Designing a nanobody against a lipocalin-like protein

The target is a lipocalin-like domain-containing protein from Pseudomonadota.

Target sequence: MVSSPWVGRWQGPEGTYLEITGGPGTYSVTVQNLDGPRSFNAKAGTDTLVFERDGVLETIHAGSGPETGMKWLADKRDCLIVKTGEGYCRD

Starting nanobody, numbered sequentially along the chain: QVQLQESGGGLVQAGGSLRLSCAASGSDISLYVMGWYRQAPGKEREFVAGILRDGVSLYADSVKGRFTISRDNDTVYLQMNSLKPEDTAVYYCAALRPFGGGYSGRYYYWGQGTQVTVSS

A model of the two together, with the target as the first chain:
């Protein structure tokens, strides 16, 4: 399961974070941003987590800070990315 | 470019069943997360079910235990059992390309929709 190593907290800029708990296979994803923390039920695939947010499916995959498109994370290497502009890193 | 075509909608009485199909063409959807969404008149579009490339599925709470999503290479299905009047909506198939890997194309592709009407 690709997502088991992802359990724990991943840091974004300005106090934002992504926290993953649970597993295997079914996870809770908590996203802290401007609207406060929100939690979602997520399913793990081969190289992604998938959850529903605001009527659309969102994916999470591993990548580098530059892939986030966020200057605050550009020097990071160990990140989870939802989409351009929404990334969280551990290093 | 992915082209999606839904079929299998119709009129059914409460408690009945329908099976929706979504045929894909124009691109290899084996790389996509596929989903079903629905929109009732006057309401916002809402998620129904999704299925990952490896067959792992997820469901909106309102349909868990009643609906089953599945897929083969170029077709996605939604088996809808124990239908309720509240399930009345236009159902849309969607393909989501997972973000990353240098892809800069369109994220979501949508079908044209198929009407499902559940009468009491």
């Amino acid at each position: 399961m690709v997502s088991s190593p992802w359990v724990g907290r991943w840091q974004g800029p300005e106090g934002t974070y992504l926290e993953i708990t649970g597993g295997p296979g079914t996870y809770s994803v908590t996203v802290q941003n401007l609207d406060g923390p929100r939690s979602f039920n997520a399913k793990a695939g081969t190289d992604t987590l998938v959850f529903e947010r605001d009527g659309v499916l969102e994916t999470i995959h591993a990548g580098s800070g530059p892939e986030t498109g966020m200057k605050w994370l550009a020097d990071k290497r160990d990140c989870l990315i939802v989409k351009t502009g929404e990334g969280y890193c551990r290093d | 470019q992915v082209q999606l075509q839904e079929s299998g909608g119709g009129l059914v009485q409460a408690g009945g069943s329908l099976r929706l199909s979504c045929a894909a063409s124009g691109s290899d959807i084996s790389l996509y997360v596929m989903g079903w969404y629905r929109q009732a008149p006057g309401k916002e579009r809402e998620f129904v079910a999704g299925i990952l490339r490896d067959g792992v599925s997820l469901y909106a709470d309102s349909v868990k235990g009643r609906f089953t999503i599945s897929r083969d290479n170029d077709t996605v299905y939604l088996q809808m059992n124990s239908l309720k009047p509240e399930d009345t909506a236009v159902y849309y198939c969607a393909a989501l390309r997972p973000f990353g890997g240098g892809y800069s194309g369109r994220y979501y592709y949508w079908g044209q929709g198929t009407q499902v009407t559940v009468s009491s």

All structures and binding outcomes here are computed predictions, and none is measured in an assay.

1. I29S/Y32T/S57T: a better binder, by prediction. The starting nanobody cannot be placed reliably on the target, but this variant can. Its Thr57, in CDR2, makes a backbone hydrogen bond to target Lys43, while Ser29 and Thr32 in CDR1 make no lasting contact. Any serine has the same backbone atoms, so this bond alone does not explain the gain. All three mutations carry forward into the current lead.

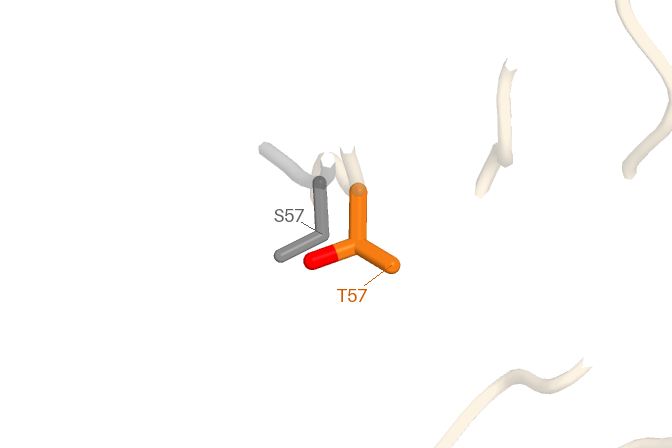
S57T, with the old side chain in gray and the new in orange; target residues, blue in these close-ups, are too distant to appear here. Here and below, any dashes link polar atoms that lie close in one sampled model; the text follows the consensus of the predictions, so the two can differ.

2. With D28T/R97D/G105R, affinity will probably stay about the same. Binder positions 28 and 97 make no persistent contact before or after, and CDR3 residue 105 only grazes target Thr84 as either glycine or arginine. Neighboring Ser104 gains hydrogen bonds to target His61, Glu67 and Thr84, without evident benefit. The current lead stays.

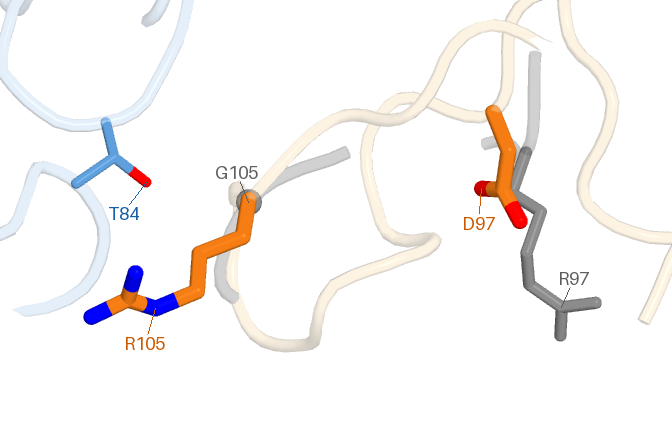
G105R and R97D, with target Thr84.

3. Consider V56F/G100N/S104Y. Relative to the current lead, predicted affinity is sharply lowered, and the model no longer settles on a binding position. In the lead, CDR2 Val56 rests against target Lys43, whereas CDR3 Gly100 and Ser104 are hardly engaged. Every replacement is larger, so crowding is plausible, though its source is unclear.

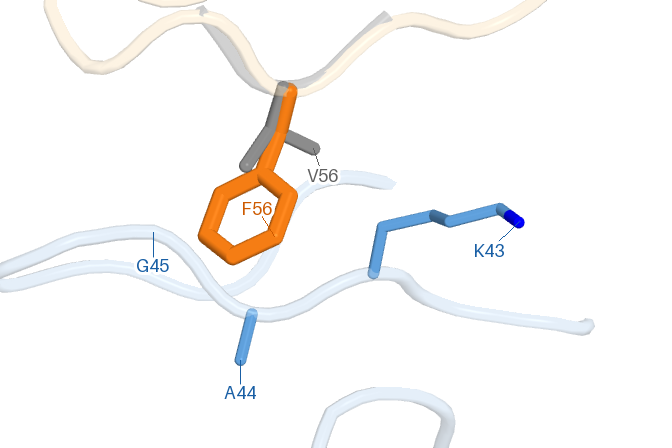
V56F, with target Lys43, Ala44 and Gly45.

4. For F99H/R106Y, the computed call on binding is unfavorable, and placement becomes uncertain. The lead's CDR3 lays Phe99 against target His61, and its Arg106 forms a salt bridge with target Glu58, albeit near the like charge of Lys83. Histidine is more polar than phenylalanine and tyrosine cannot form a salt bridge, so either mutation could matter.

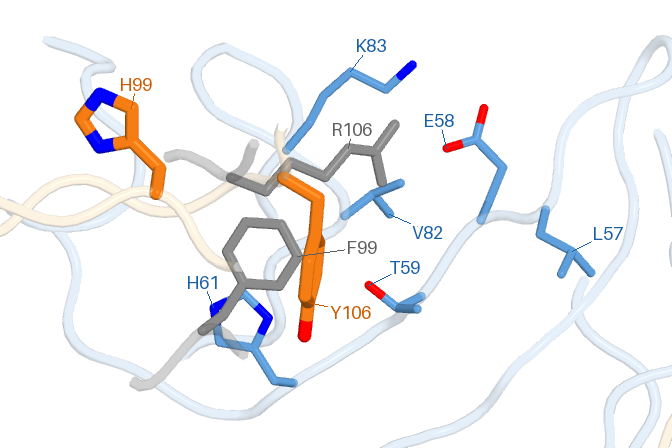
R106Y and F99H, with target residues including Glu58, His61 and Lys83.

5. One would expect T32N/V33S/T57N to bind much more weakly than the current lead, and no dependable complex emerges. The lead's Val33, in CDR1, brushes target Leu57 and Thr59, and serine offers them less nonpolar surface. Asparagine could in principle keep the backbone bond from binder position 57 to target Lys43. All three mutations remove β-branched side chains, which may help shape the binder.

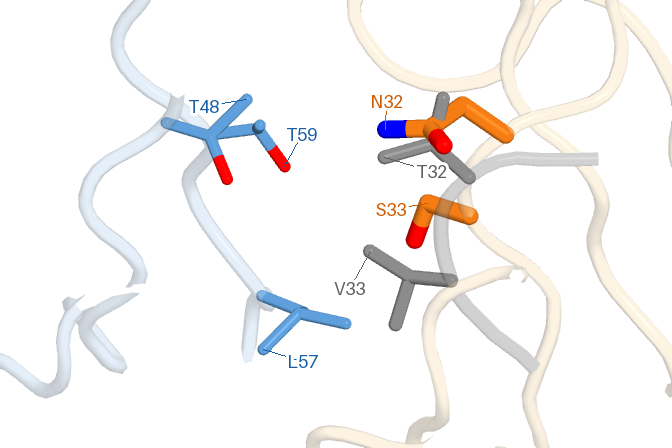
V33S and T32N, with target Thr48, Leu57 and Thr59.

6. L58F/G105A/Y108M: a far worse binder in the model, with no trustworthy placement. In the lead, Leu58 at the end of CDR2 lies against target Val50. CDR3 Tyr108 covers target Val56 and hydrogen-bonds to the backbone of target Leu57. Methionine lacks both the ring and the hydroxyl, making Y108M a reasonable suspect, although it is not tested alone.

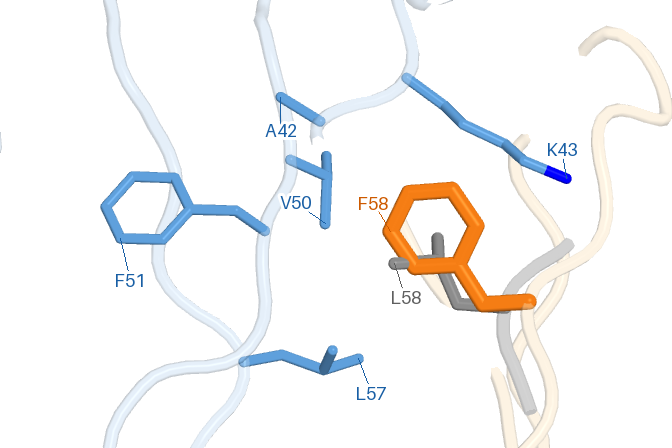
L58F, with target residues including Lys43, Val50 and Leu57.

7. With L52F/L58Y/G100L, affinity will probably decrease steeply. The binder's Leu52 and Leu58 both contact Val50, on a target strand, and Gly100 has no stable partner. The variant has no well-defined position on the target. Two aromatic rings may be too much around one small valine, or losing glycine may restrict CDR3.

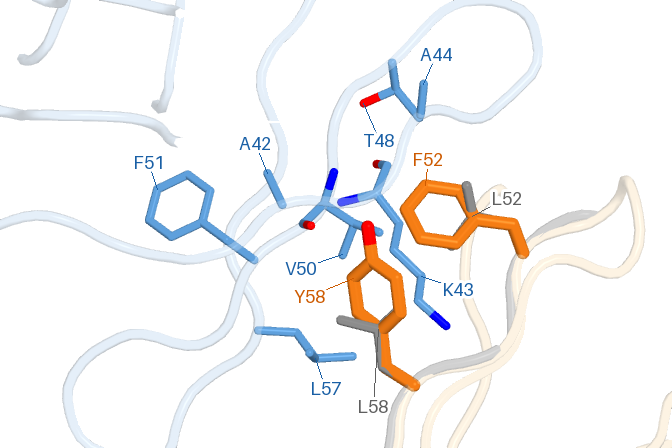
L58Y and L52F, laid onto the earlier design's pose, with target residues including Lys43, Val50 and Leu57.

8. Consider T32Y/F99P/G105R. Predicted affinity is neither appreciably raised nor lowered. The binder's Tyr32 reaches target Thr48, where threonine had no regular contact, and Pro99 takes over phenylalanine's contact with target His61. Arg105 again just skims target Thr84, to which binder Ser104 gains a backbone hydrogen bond. Position 99 apparently need not be aromatic in this setting. The current lead stays.

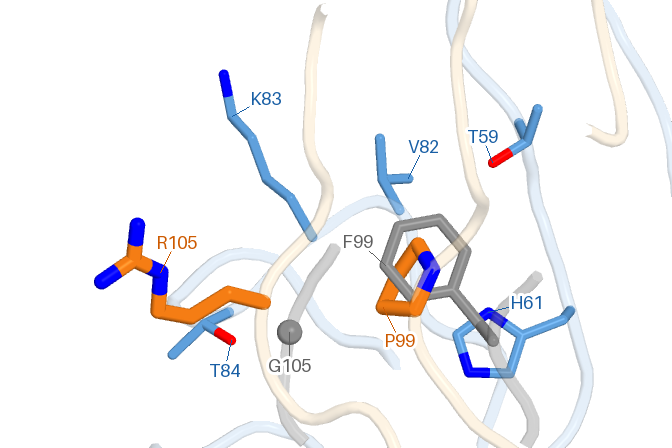
F99P and G105R, with target residues including His61, Lys83 and Thr84.

9. For D28T/R97D/G102A, the computed call is strongly favorable. CDR3 Gly102 only grazed target Glu67, but Ala102 sits against target Thr84, and the binder shifts. Its Thr32 now contacts and hydrogen-bonds to target Thr59, and its Asp54 settles against target Thr46. Thr28 and Asp97 still make no lasting contact. Variant 2 shares those two mutations and is neutral, which points toward alanine's added methyl group and stiffer backbone, though that comparison is clouded by G105R. This variant becomes the current lead.

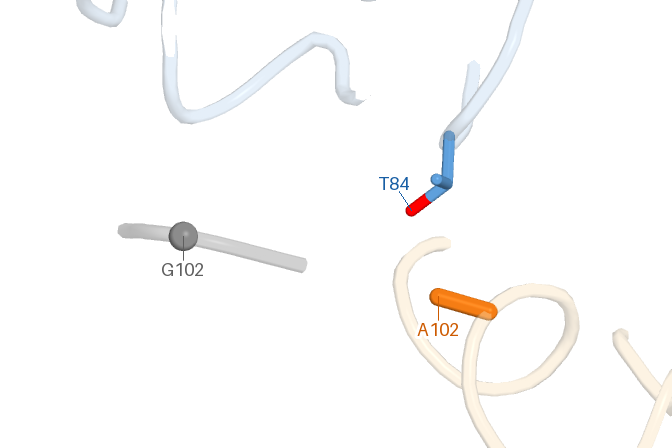
G102A, with the old binder laid onto the new pose, beside target Thr84.

10. One would expect L52W/D54S/T57Q to bind far more weakly than the current lead, and the complex becomes uncertain. All three mutations fall in CDR2. The lead's Asp54 nestles against the target's Gly45–Thr46 loop, hydrogen-bonding to both backbone and side chain of Thr46, while Leu52 meets target Val50 and Thr57 bonds to target Lys43. Serine may be too short for the loop, and tryptophan too large beside the valine.

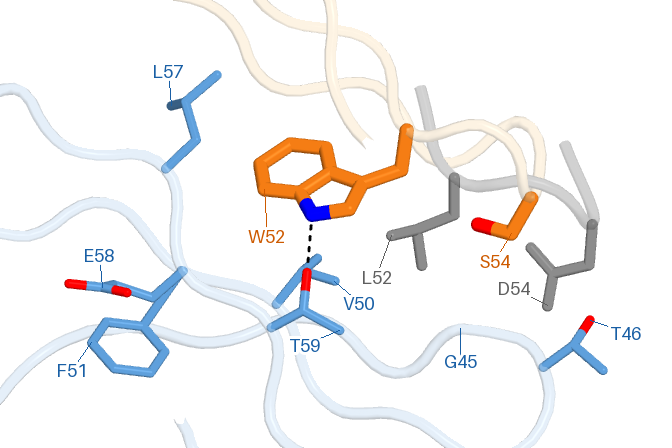
L52W and D54S, with target residues including Gly45, Thr46 and Val50.

11. T32Y/G100L/R106E: a much worse binder, as modelled. Tyr32 trades threonine's contact and hydrogen bond with target Thr59 for similar ones with Thr48. Binder positions 100 and 106 are unengaged before and after, so the earlier Arg106 salt bridge is no longer at stake. Binder Leu58 gains contact with target Leu57, but CDR3 loosens: Leu96 leaves target Glu58 and Thr59, and Pro98 leaves target Lys83. The mutations seem to unseat residues beyond their own sites.

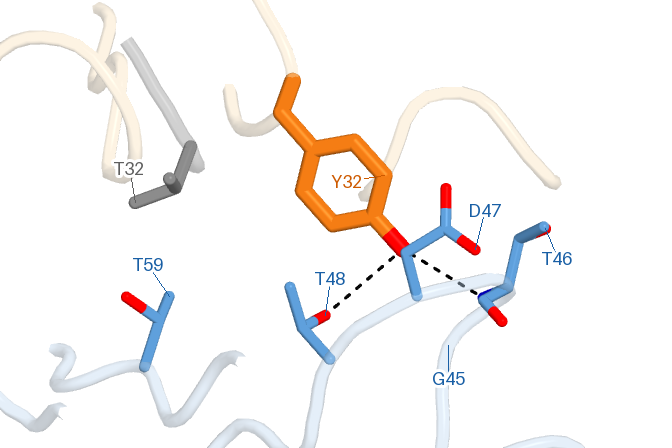
T32Y, with target residues including Thr46, Thr48 and Thr59.

12. With T32Y/V33T, affinity will probably decrease. Tyr32 spreads across target Thr48, Thr59 and His61 but loses the hydrogen bond to Thr59. The more polar Thr33 only brushes target Leu57 and Thr59, where valine sat snugly. New links from binder Arg53 to target Asp47 (a salt bridge) and from Tyr108 to target Lys83 (a hydrogen bond) do not compensate. Tyr32 may be tolerated in variant 8 because that earlier lead has no Thr32 bond to lose.

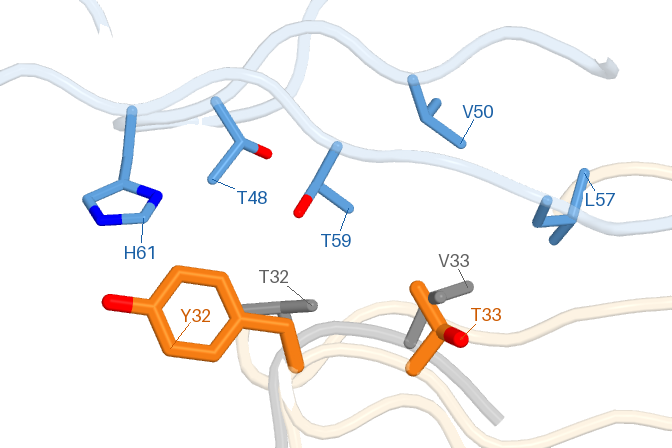
T32Y and V33T, with target residues including Thr48, Leu57, Thr59 and His61.

13. Consider F99L/Y107E. Predicted affinity is greatly lowered. Leu99 keeps the contact with target His61. Glu107, however, finds no stable partner, whereas CDR3 Tyr107 lay against target Lys83 and hydrogen-bonded to the backbone of Thr84. Binder Thr32 also loses target Thr59, and Leu96 loses target Glu58. The missing tyrosine is the likelier cause: an opposite charge near a lysine does not guarantee a salt bridge.

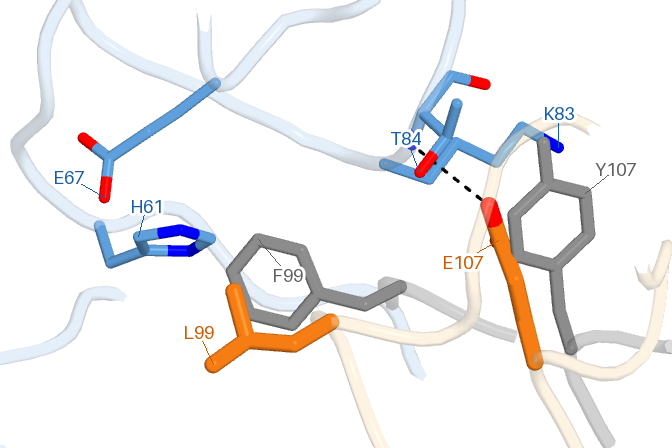
Y107E and F99L, with target His61, Glu67, Lys83 and Thr84.

14. For T32R/L52S/D54F, the computed call is strongly unfavorable, with no reliable docking position. Three compact fits change together: binder Thr32 with target Thr59, Leu52 with target Val50, and Asp54 with target Gly45 and Thr46. Arginine is much longer than threonine, serine gives up nonpolar surface, and phenylalanine cannot replace aspartate's hydrogen bonds. Any of these could contribute.

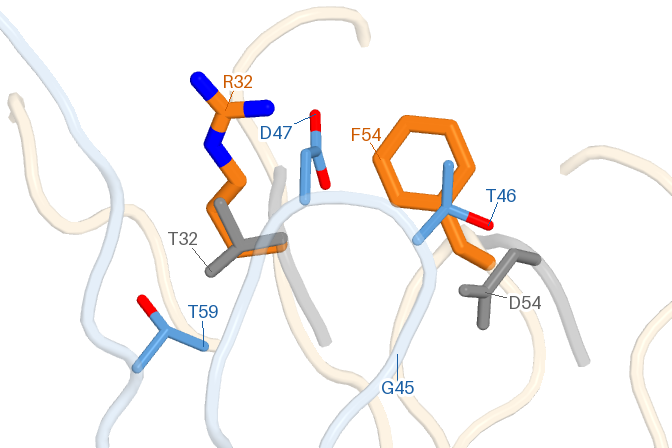
D54F and T32R, with target Gly45, Thr46, Asp47 and Thr59.

15. One would expect D54S/A102V to bind more weakly than the current lead. Ser54 makes only glancing contact with target Gly45 and Thr46, and aspartate's hydrogen bonds are gone. Val102 still meets target Thr84, as alanine did. The contacts therefore implicate position 54, in keeping with variants 10 and 14, although a cost from the bulkier valine remains possible.

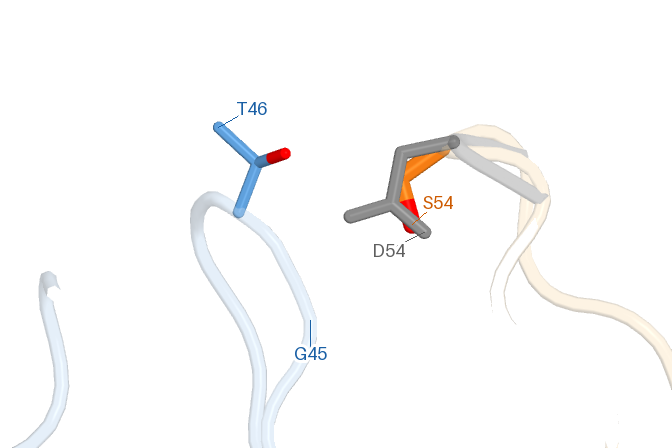
D54S, with target Gly45 and Thr46.

16. L58Y/F99Y: a better binder, by prediction. Tyr58 keeps the contact that leucine now makes with target Lys43 and extends to target Leu57. Tyr99 retains contact with target His61, adds a hydrogen bond to it, and reaches target Glu67 and Thr84. Binder Tyr107 also gains a hydrogen bond to Thr84. Both mutations add contacts, so the credit cannot be divided. Aromatics at position 58 fare badly in variants 6 and 7, but with different companion mutations and before the binder shifts. This variant becomes the current lead.

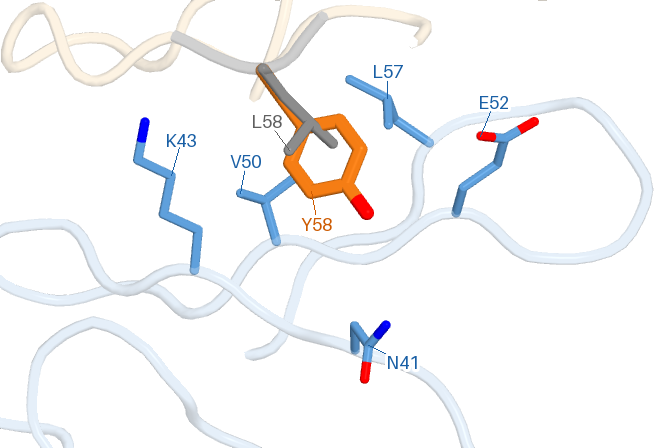
L58Y, with target residues including Lys43, Val50 and Leu57.

Variant 16 is the best design overall, with a confidently modelled interface and far better predicted binding than the start. It carries D28T/I29S/Y32T/S57T/L58Y/R97D/F99Y/G102A.

Final sequence: QVQLQESGGGLVQAGGSLRLSCAASGSTSSLTVMGWYRQAPGKEREFVAGILRDGVTYYADSVKGRFTISRDNDTVYLQMNSLKPEDTAVYYCAALDPYGGAYSGRYYYWGQGTQVTVSS

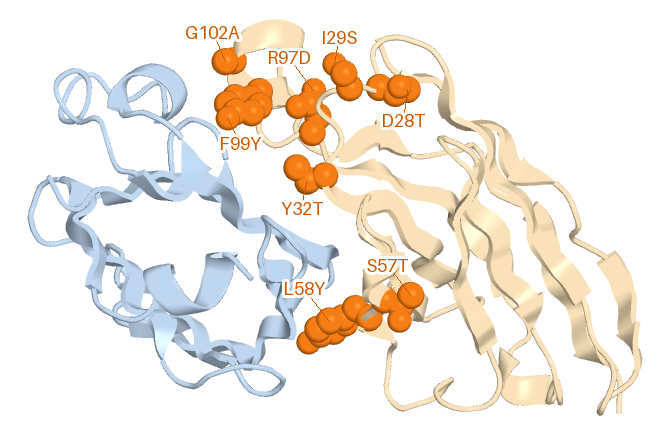
The final complex, with the target pale blue, the binder pale orange and side chains that differ from the start as orange spheres.

The predictions favor a binder that covers three parts of this target, though individual preferences are inferred from grouped mutations.

Along the target's Lys43–Val50 stretch, they favor CDR2 Asp54 to hydrogen-bond to Thr46, a medium-sized nonpolar Leu52 against Val50, and Val56, the Thr57 backbone and Tyr58 around Lys43.

Along the target's Val56–Thr59 strand, they favor a small hydrogen-bonding Thr32, nonpolar Val33 and Leu96, and aromatic cover from Tyr108 and framework Tyr37, Phe47 and Trp110. Both tyrosines bond to the backbone of target Leu57.

Around target His61, Glu67, Lys83 and Thr84, they favor CDR3 Pro98, a small Ala102, and tyrosines at 99 and 107, each combining a ring for packing with a hydroxyl for hydrogen bonding.

The predictions argue against bulky residues at binder positions 52 and 56, large ones at 32 once it engages target Thr59, polar ones at 33, and giving up Asp54, Tyr107 or Tyr108. New contacts offer little predicted benefit when they come at the expense of these fits.